Reshaping a nanobody against a nuclear transport factor 2 family protein

The target is a nuclear transport factor 2 family protein from Sphingomonadaceae: MADHYLELAKGFLRAFDEGSDVFALVTNDVEVMFPKWGIAKGKEGLAQLYRDLAPYLAGICHHPESFNILADGNRVCIAGVSSGRLADGRTWQPDGACMGQFCTWFTFEGALASRIWIYIDPDYADGTRDYYPWSR

The starting binder is a 120-residue nanobody: QVQLVETGGGLVQAGGSLRLSCAASGNTYALGIFGWFRQAPGKQRELVAAIRVGLPNYYADSVKGRFTISRDNTKGSVYLQMNSLKPEDTAVYYCAAGFINSGNARFAYWGRGTQVTVSS

Computed backbone of the complex, before any changes:
Amino acid sequence: MADHYLELAKGFLRAFDEGSDVFALVTNDVEVMFPKWGIAKGKEGLAQLYRDLAPYLAGICHHPESFNILADGNRVCIAGVSSGRLADGRTWQPDGACMGQFCTWFTFEGALASRIWIYIDPDYADGTRDYYPWSR
Amino acid sequence: QVQLVETGGGLVQAGGSLRLSCAASGNTYALGIFGWFRQAPGKQRELVAAIRVGLPNYYADSVKGRFTISRDNTKGSVYLQMNSLKPEDTAVYYCAAGFINSGNARFAYWGRGTQVTVSS
């Protein structure tokens, strides 16, 4: 049912934030899209994506009280805000320059995620703000 | 699942050296942080050294310059080279590992430990 998939998707984000075994939550042939990286294929591809993120991202927390969730069958979209810390010590908070807003689409096969599409601005600490003429 | 088994502990005189080994088996592709902890009698367990993928190795101040952590990516084994050992290094040493997605350095798997005793 839709409530089941909502809980699975929230559980994935919680497991990621806590550093728990997210590889047990995905299919063997999972595909995960991450901006500027592309599509990681399989559990070993997902591990490589995370290895490539490690020099940049030290920690993240997705805030459940901020979640807007839509579900359609076995597909779930969670939108919300995050906070965290970069490996170089910079941080971001939910109420900063709108950094940390995310939208993640999940497709499930049974209880396991088979596709995870991550739509974020990866510039969490707003280091490129001056490149954009609309920035405030 | 992951299992960790430590070897290499023992009795050594002060000033000596030991090399601890930690063999990991199971879904090792998912691991991205590896650590050595120690616990002396009556003390809290403390992190001694750690390897986190993509970051410099960590060493506790009390062991910097004397201990070296390393990892054999082919075998998946983790090592702790302990030189210039002191009686204060006497403890049970535990290997620990955590998932690559652990942004908040969390250790999910622990070995049973190996005793290191440094005699004066």

The structures here are computed, and every effect on binding is a prediction drawn from them. Numbering runs sequentially along each chain, without an antibody scheme.

All three binding loops touch the target. In CDR1, Y29 rests on the target's F23, K43 and E44, and A30 on F23. In CDR2, V53 meets the target's R51. In CDR3, F99 covers the target's S20 and D21, I100 lies against its F23, A47, Y50 and R51, and N101 and R106 hydrogen-bond to its backbone. Every change below is to the binder.

1. With L55R, the predicted grip on the target is tighter than before. In CDR2, the leucine only grazes the target's A54, P55 and A87, whereas arginine settles against A58. Its longer reach probably helps, and this mutant becomes the running best.

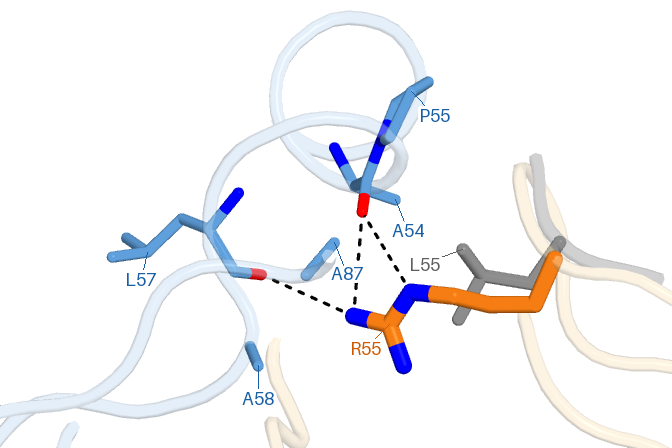
L55R near the target's A54, P55, A58 and A87, with the old side chain gray, the new one orange and target residues blue. Each close-up shows one of several predicted models, with close polar atoms joined by dashes; only those that persist from model to model count as bonds in the text.

2. Adding Y29W and Y109P gives a much weaker predicted binder, with no reliable placement on the target. Y29 had packed on the target's F23, K43 and E44, while Y109 in CDR3 brushed D21. Tryptophan may be too bulky, or proline may distort the loop. Both are dropped.

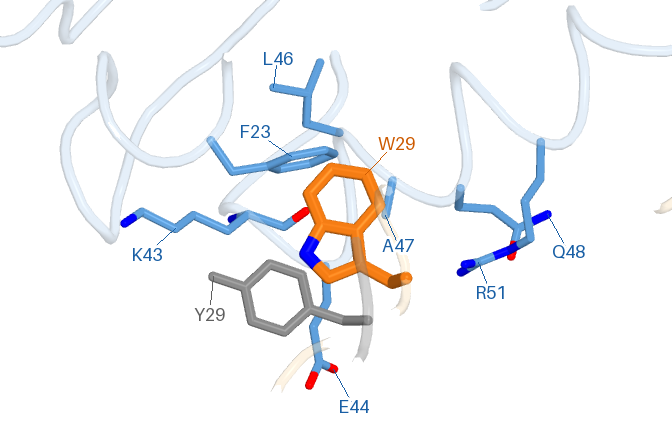
Y29W laid onto the earlier pose, beside the target's F23, K43 and E44.

3. The calculations indicate that A30E with Y58D favors complex formation. E30 keeps alanine's contact with the target's F23 but brings a negative charge near D21, and position 58 in CDR2 makes no lasting contact either way. Elsewhere, contacts are both gained and lost, leaving the improvement unexplained. Both changes carry forward.

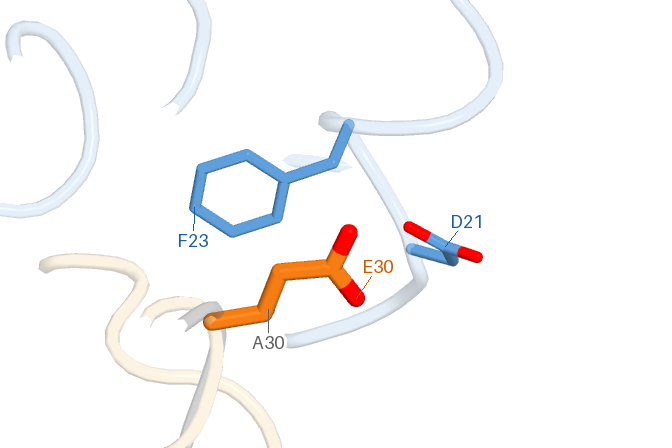
A30E beside the target's D21 and F23.

4. Under E30G, G32V and I100F, predicted affinity goes up, and the binder shifts. G30 removes the like charge near the target's D21. V32 packs on the target's Y50, R51 and A54, where glycine had no steady contact. F100 sits among the target's F16, Y50, L53, A54 and L57, a largely hydrophobic patch that should suit an aromatic ring. The binder's R52 also gains a hydrogen bond to the target's A54 backbone. The credit cannot be divided, and all three join the running best.

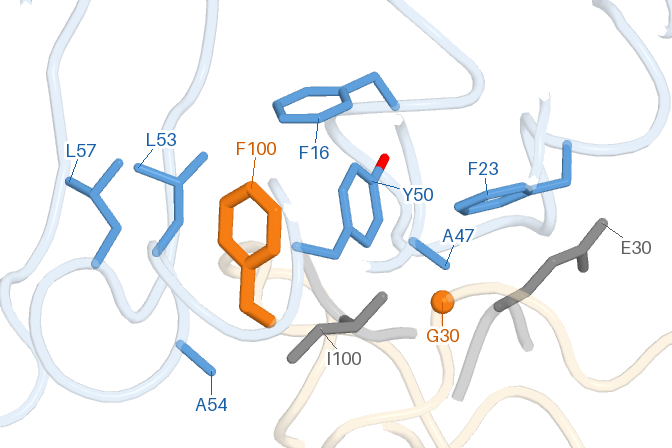
I100F and E30G, with the old binder laid onto the new pose, near the target's F16, F23, Y50, L53 and L57.

5. The V53S mutant's modeled grip is looser. Valine and serine both merely skim the target's R51, A54 and P55, so the contacts do not explain the loss. Valine stays.

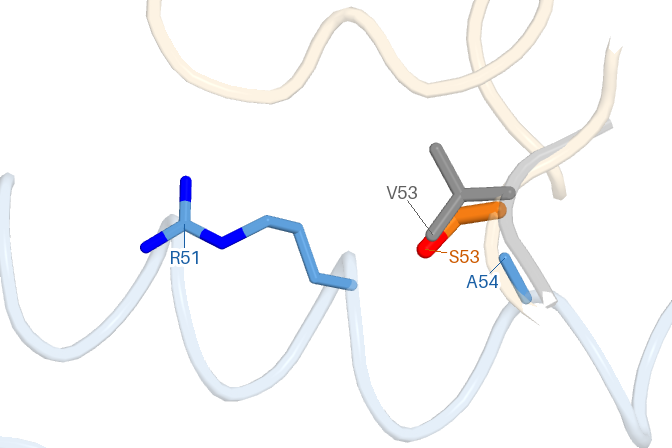
V53S beside the target's R51 and A54.

6. As a variant of the running best, L31V with F34I is predicted to bind much more weakly. Neither CDR1 position steadily touches the target, before or after. Yet the binder's V32 and R52 lose their hold on the target's A54, suggesting that the original side chains support the loops from behind.

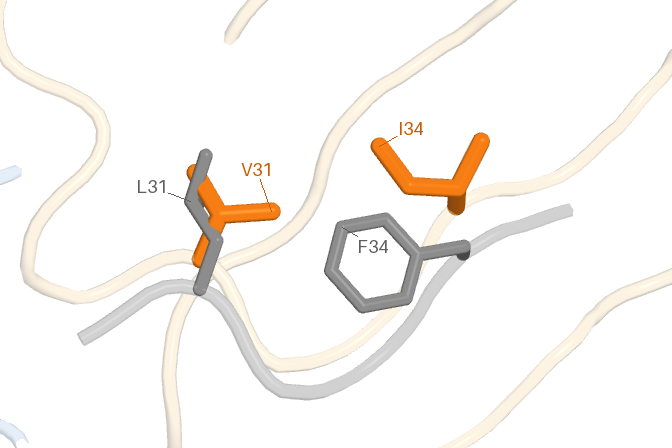
L31V and F34I, with no target residue close enough to draw.

7. Together, Y29S, F100Y and S102G strongly disfavor the modeled complex, and no dependable pose emerges. Serine gives up the ring that lay on the target's F23, K43, E44 and A47. Tyrosine adds a hydroxyl to the ring in the hydrophobic patch, and glycine may loosen the backbone where S102 bonded to the target's A58. Any of these could be responsible.

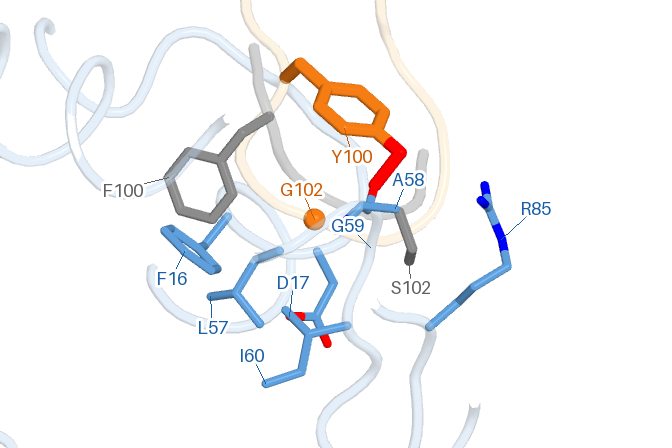
F100Y and S102G near the target's F16, L57, A58 and I60.

8. With R52W, F99A and G103Q, computed affinity falls sharply, leaving the pose uncertain. R52 had hydrogen-bonded to the target's backbone at A54 and L57, which tryptophan is unlikely to reproduce. Alanine is too small to span the target's S20, D21, F23 and Y50 as F99 did. G103 in CDR3 had only brushed the target's D17.

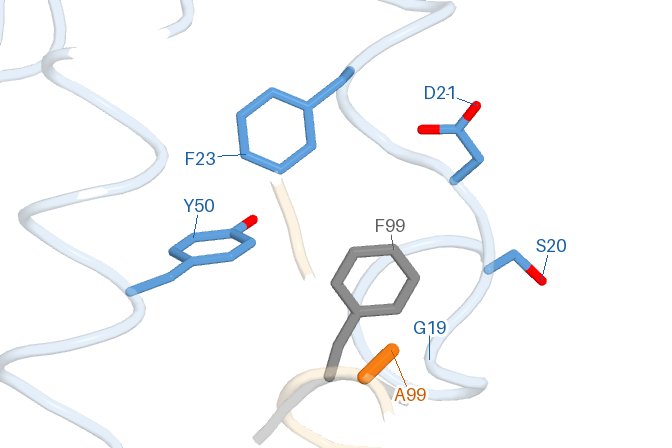
F99A beside the target's S20, D21, F23 and Y50.

9. Combining F34I and G103P makes the predicted grip far looser. Neither new residue holds a contact, but the binder shifts and R52 loses both hydrogen bonds to the target's backbone. Mutant 6 also carried F34I and disturbed R52, hinting that F34 helps position it.

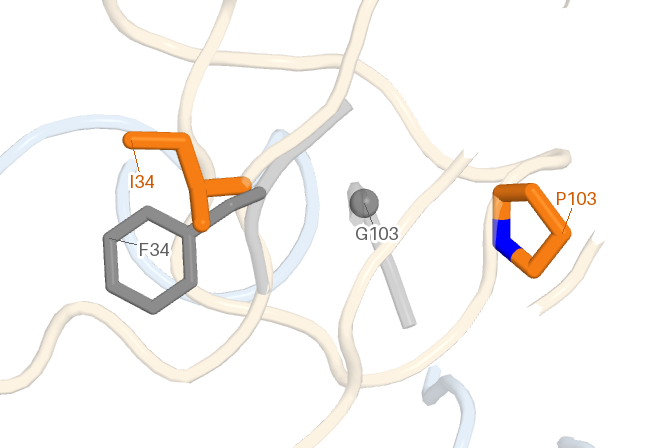
G103P and F34I, with the old binder laid onto the new pose and no target residue close enough to draw.

10. Y29W with N101E yields a far weaker binder in the model, without a trustworthy pose. N101 had hydrogen-bonded to the target's backbone at F16 and I60, and glutamate is longer, charged and lacks the amide's donor group. Tryptophan again replaces the tyrosine beside the target's K43 and E44, but is never tested alone.

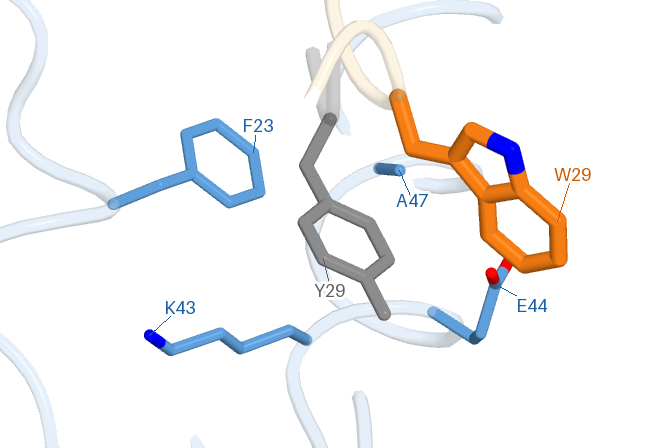
Y29W laid onto the earlier pose, near the target's F23, K43, E44 and A47.

11. The calculations indicate that V53S, R55L and G103P together disfavor binding. S53 gains a hydrogen bond to the target's R51 backbone and P103 meets its E18, but L55 keeps only the target's P55, where arginine also reached A87. V53S alone already carries a predicted cost. The milder decline here suggests that proline alone does not account for mutant 9.

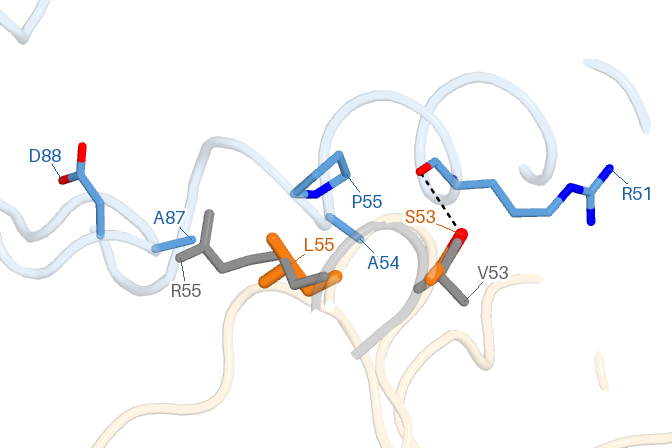
R55L and V53S near the target's R51, A54, P55 and A87.

12. Under L31V and V53S, expected affinity drops steeply. Position 31 stays off the target and position 53 still only skims it, while the binder's V32, R52 and F99 each lose a contact and N27 gains a bond to the target's D21. The drop exceeds that of V53S alone, so L31 probably matters, perhaps by shaping CDR1.

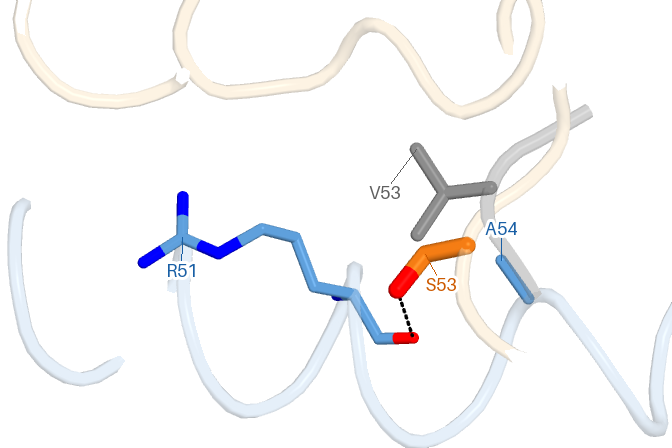
V53S next to the target's R51 and A54.

13. The mutant carrying V53S and F99L has a much looser predicted grip and no convincing pose. Since V53S alone costs less, F99L is the likely extra burden. Leucine is hydrophobic but lacks the flat ring that covered the target's S20, D21, F23 and Y50.

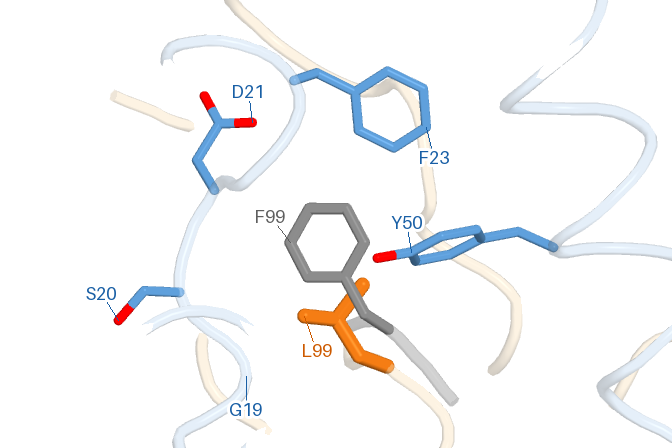
F99L against the target's S20, D21, F23 and Y50.

14. With N101G and G103Y, the design is predicted to be a far weaker binder. G101 makes backbone hydrogen bonds with the target's A58 and I60, while Y103 bonds to its D17 and packs on I60, C61, S83 and G84. These contacts apparently cannot replace asparagine's fit against the target's F16, G59 and I60, though the tyrosine may bring its own cost.

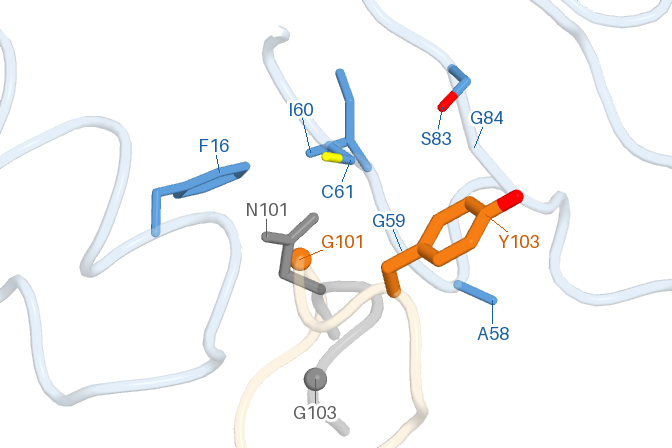
N101G and G103Y near the target's F16, A58, I60, C61 and S83.

15. G30Y, F100E and G103I strongly disfavor the computed complex, which has no reliable arrangement. Glutamate puts a charge where F100 nestled among the target's F16, L53 and L57, which is probably costly. Both glycines had only grazed the target, and bulky replacements may crowd their loops.

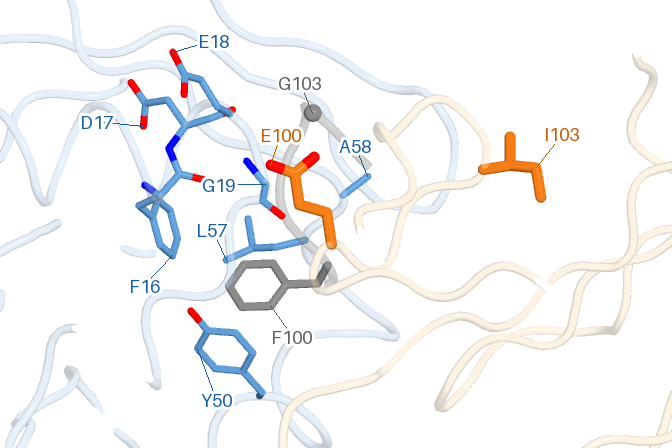
F100E and G103I laid onto the earlier pose, near the target's F16, D17, Y50 and L57.

The best design overall is mutant 4, which carries A30G, G32V, L55R, Y58D and I100F. It is predicted to bind far better than the start, with a confidently modeled interface: QVQLVETGGGLVQAGGSLRLSCAASGNTYGLVIFGWFRQAPGKQRELVAAIRVGRPNDYADSVKGRFTISRDNTKGSVYLQMNSLKPEDTAVYYCAAGFFNSGNARFAYWGRGTQVTVSS

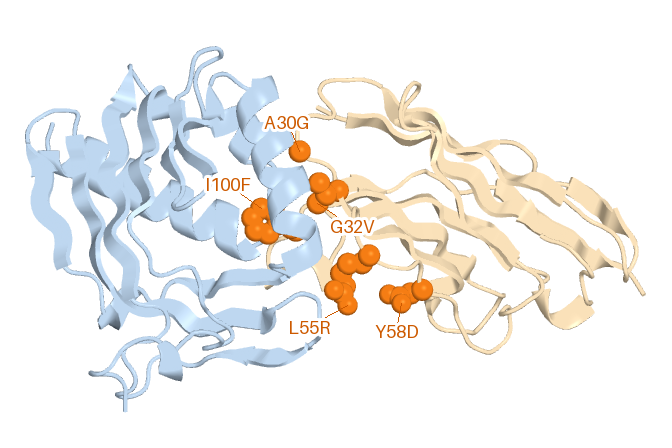
The final complex, with the target pale blue, the binder pale orange and side chains that differ from the start as orange spheres.

For this target, the predictions favor a nonpolar core: phenylalanine at binder position 100 against the target's F16, Y50, L53 and L57, valine at 32 beside it, and the rings of F99 and Y29 around the target's F23. At the edges, they favor hydrogen bonds to the target's backbone from R52, N101 and S102, with Y109 bonding to the target's D21 and a long arginine at 55 reaching its P55 and A87.

They also favor keeping the binder's L31, F34 and V53, despite little or no direct contact. Best avoided are serine at 53, smaller side chains at 99 and, more tentatively because these came only in combinations, polar groups at 100, tryptophan at 29 or 52, and replacements for N101.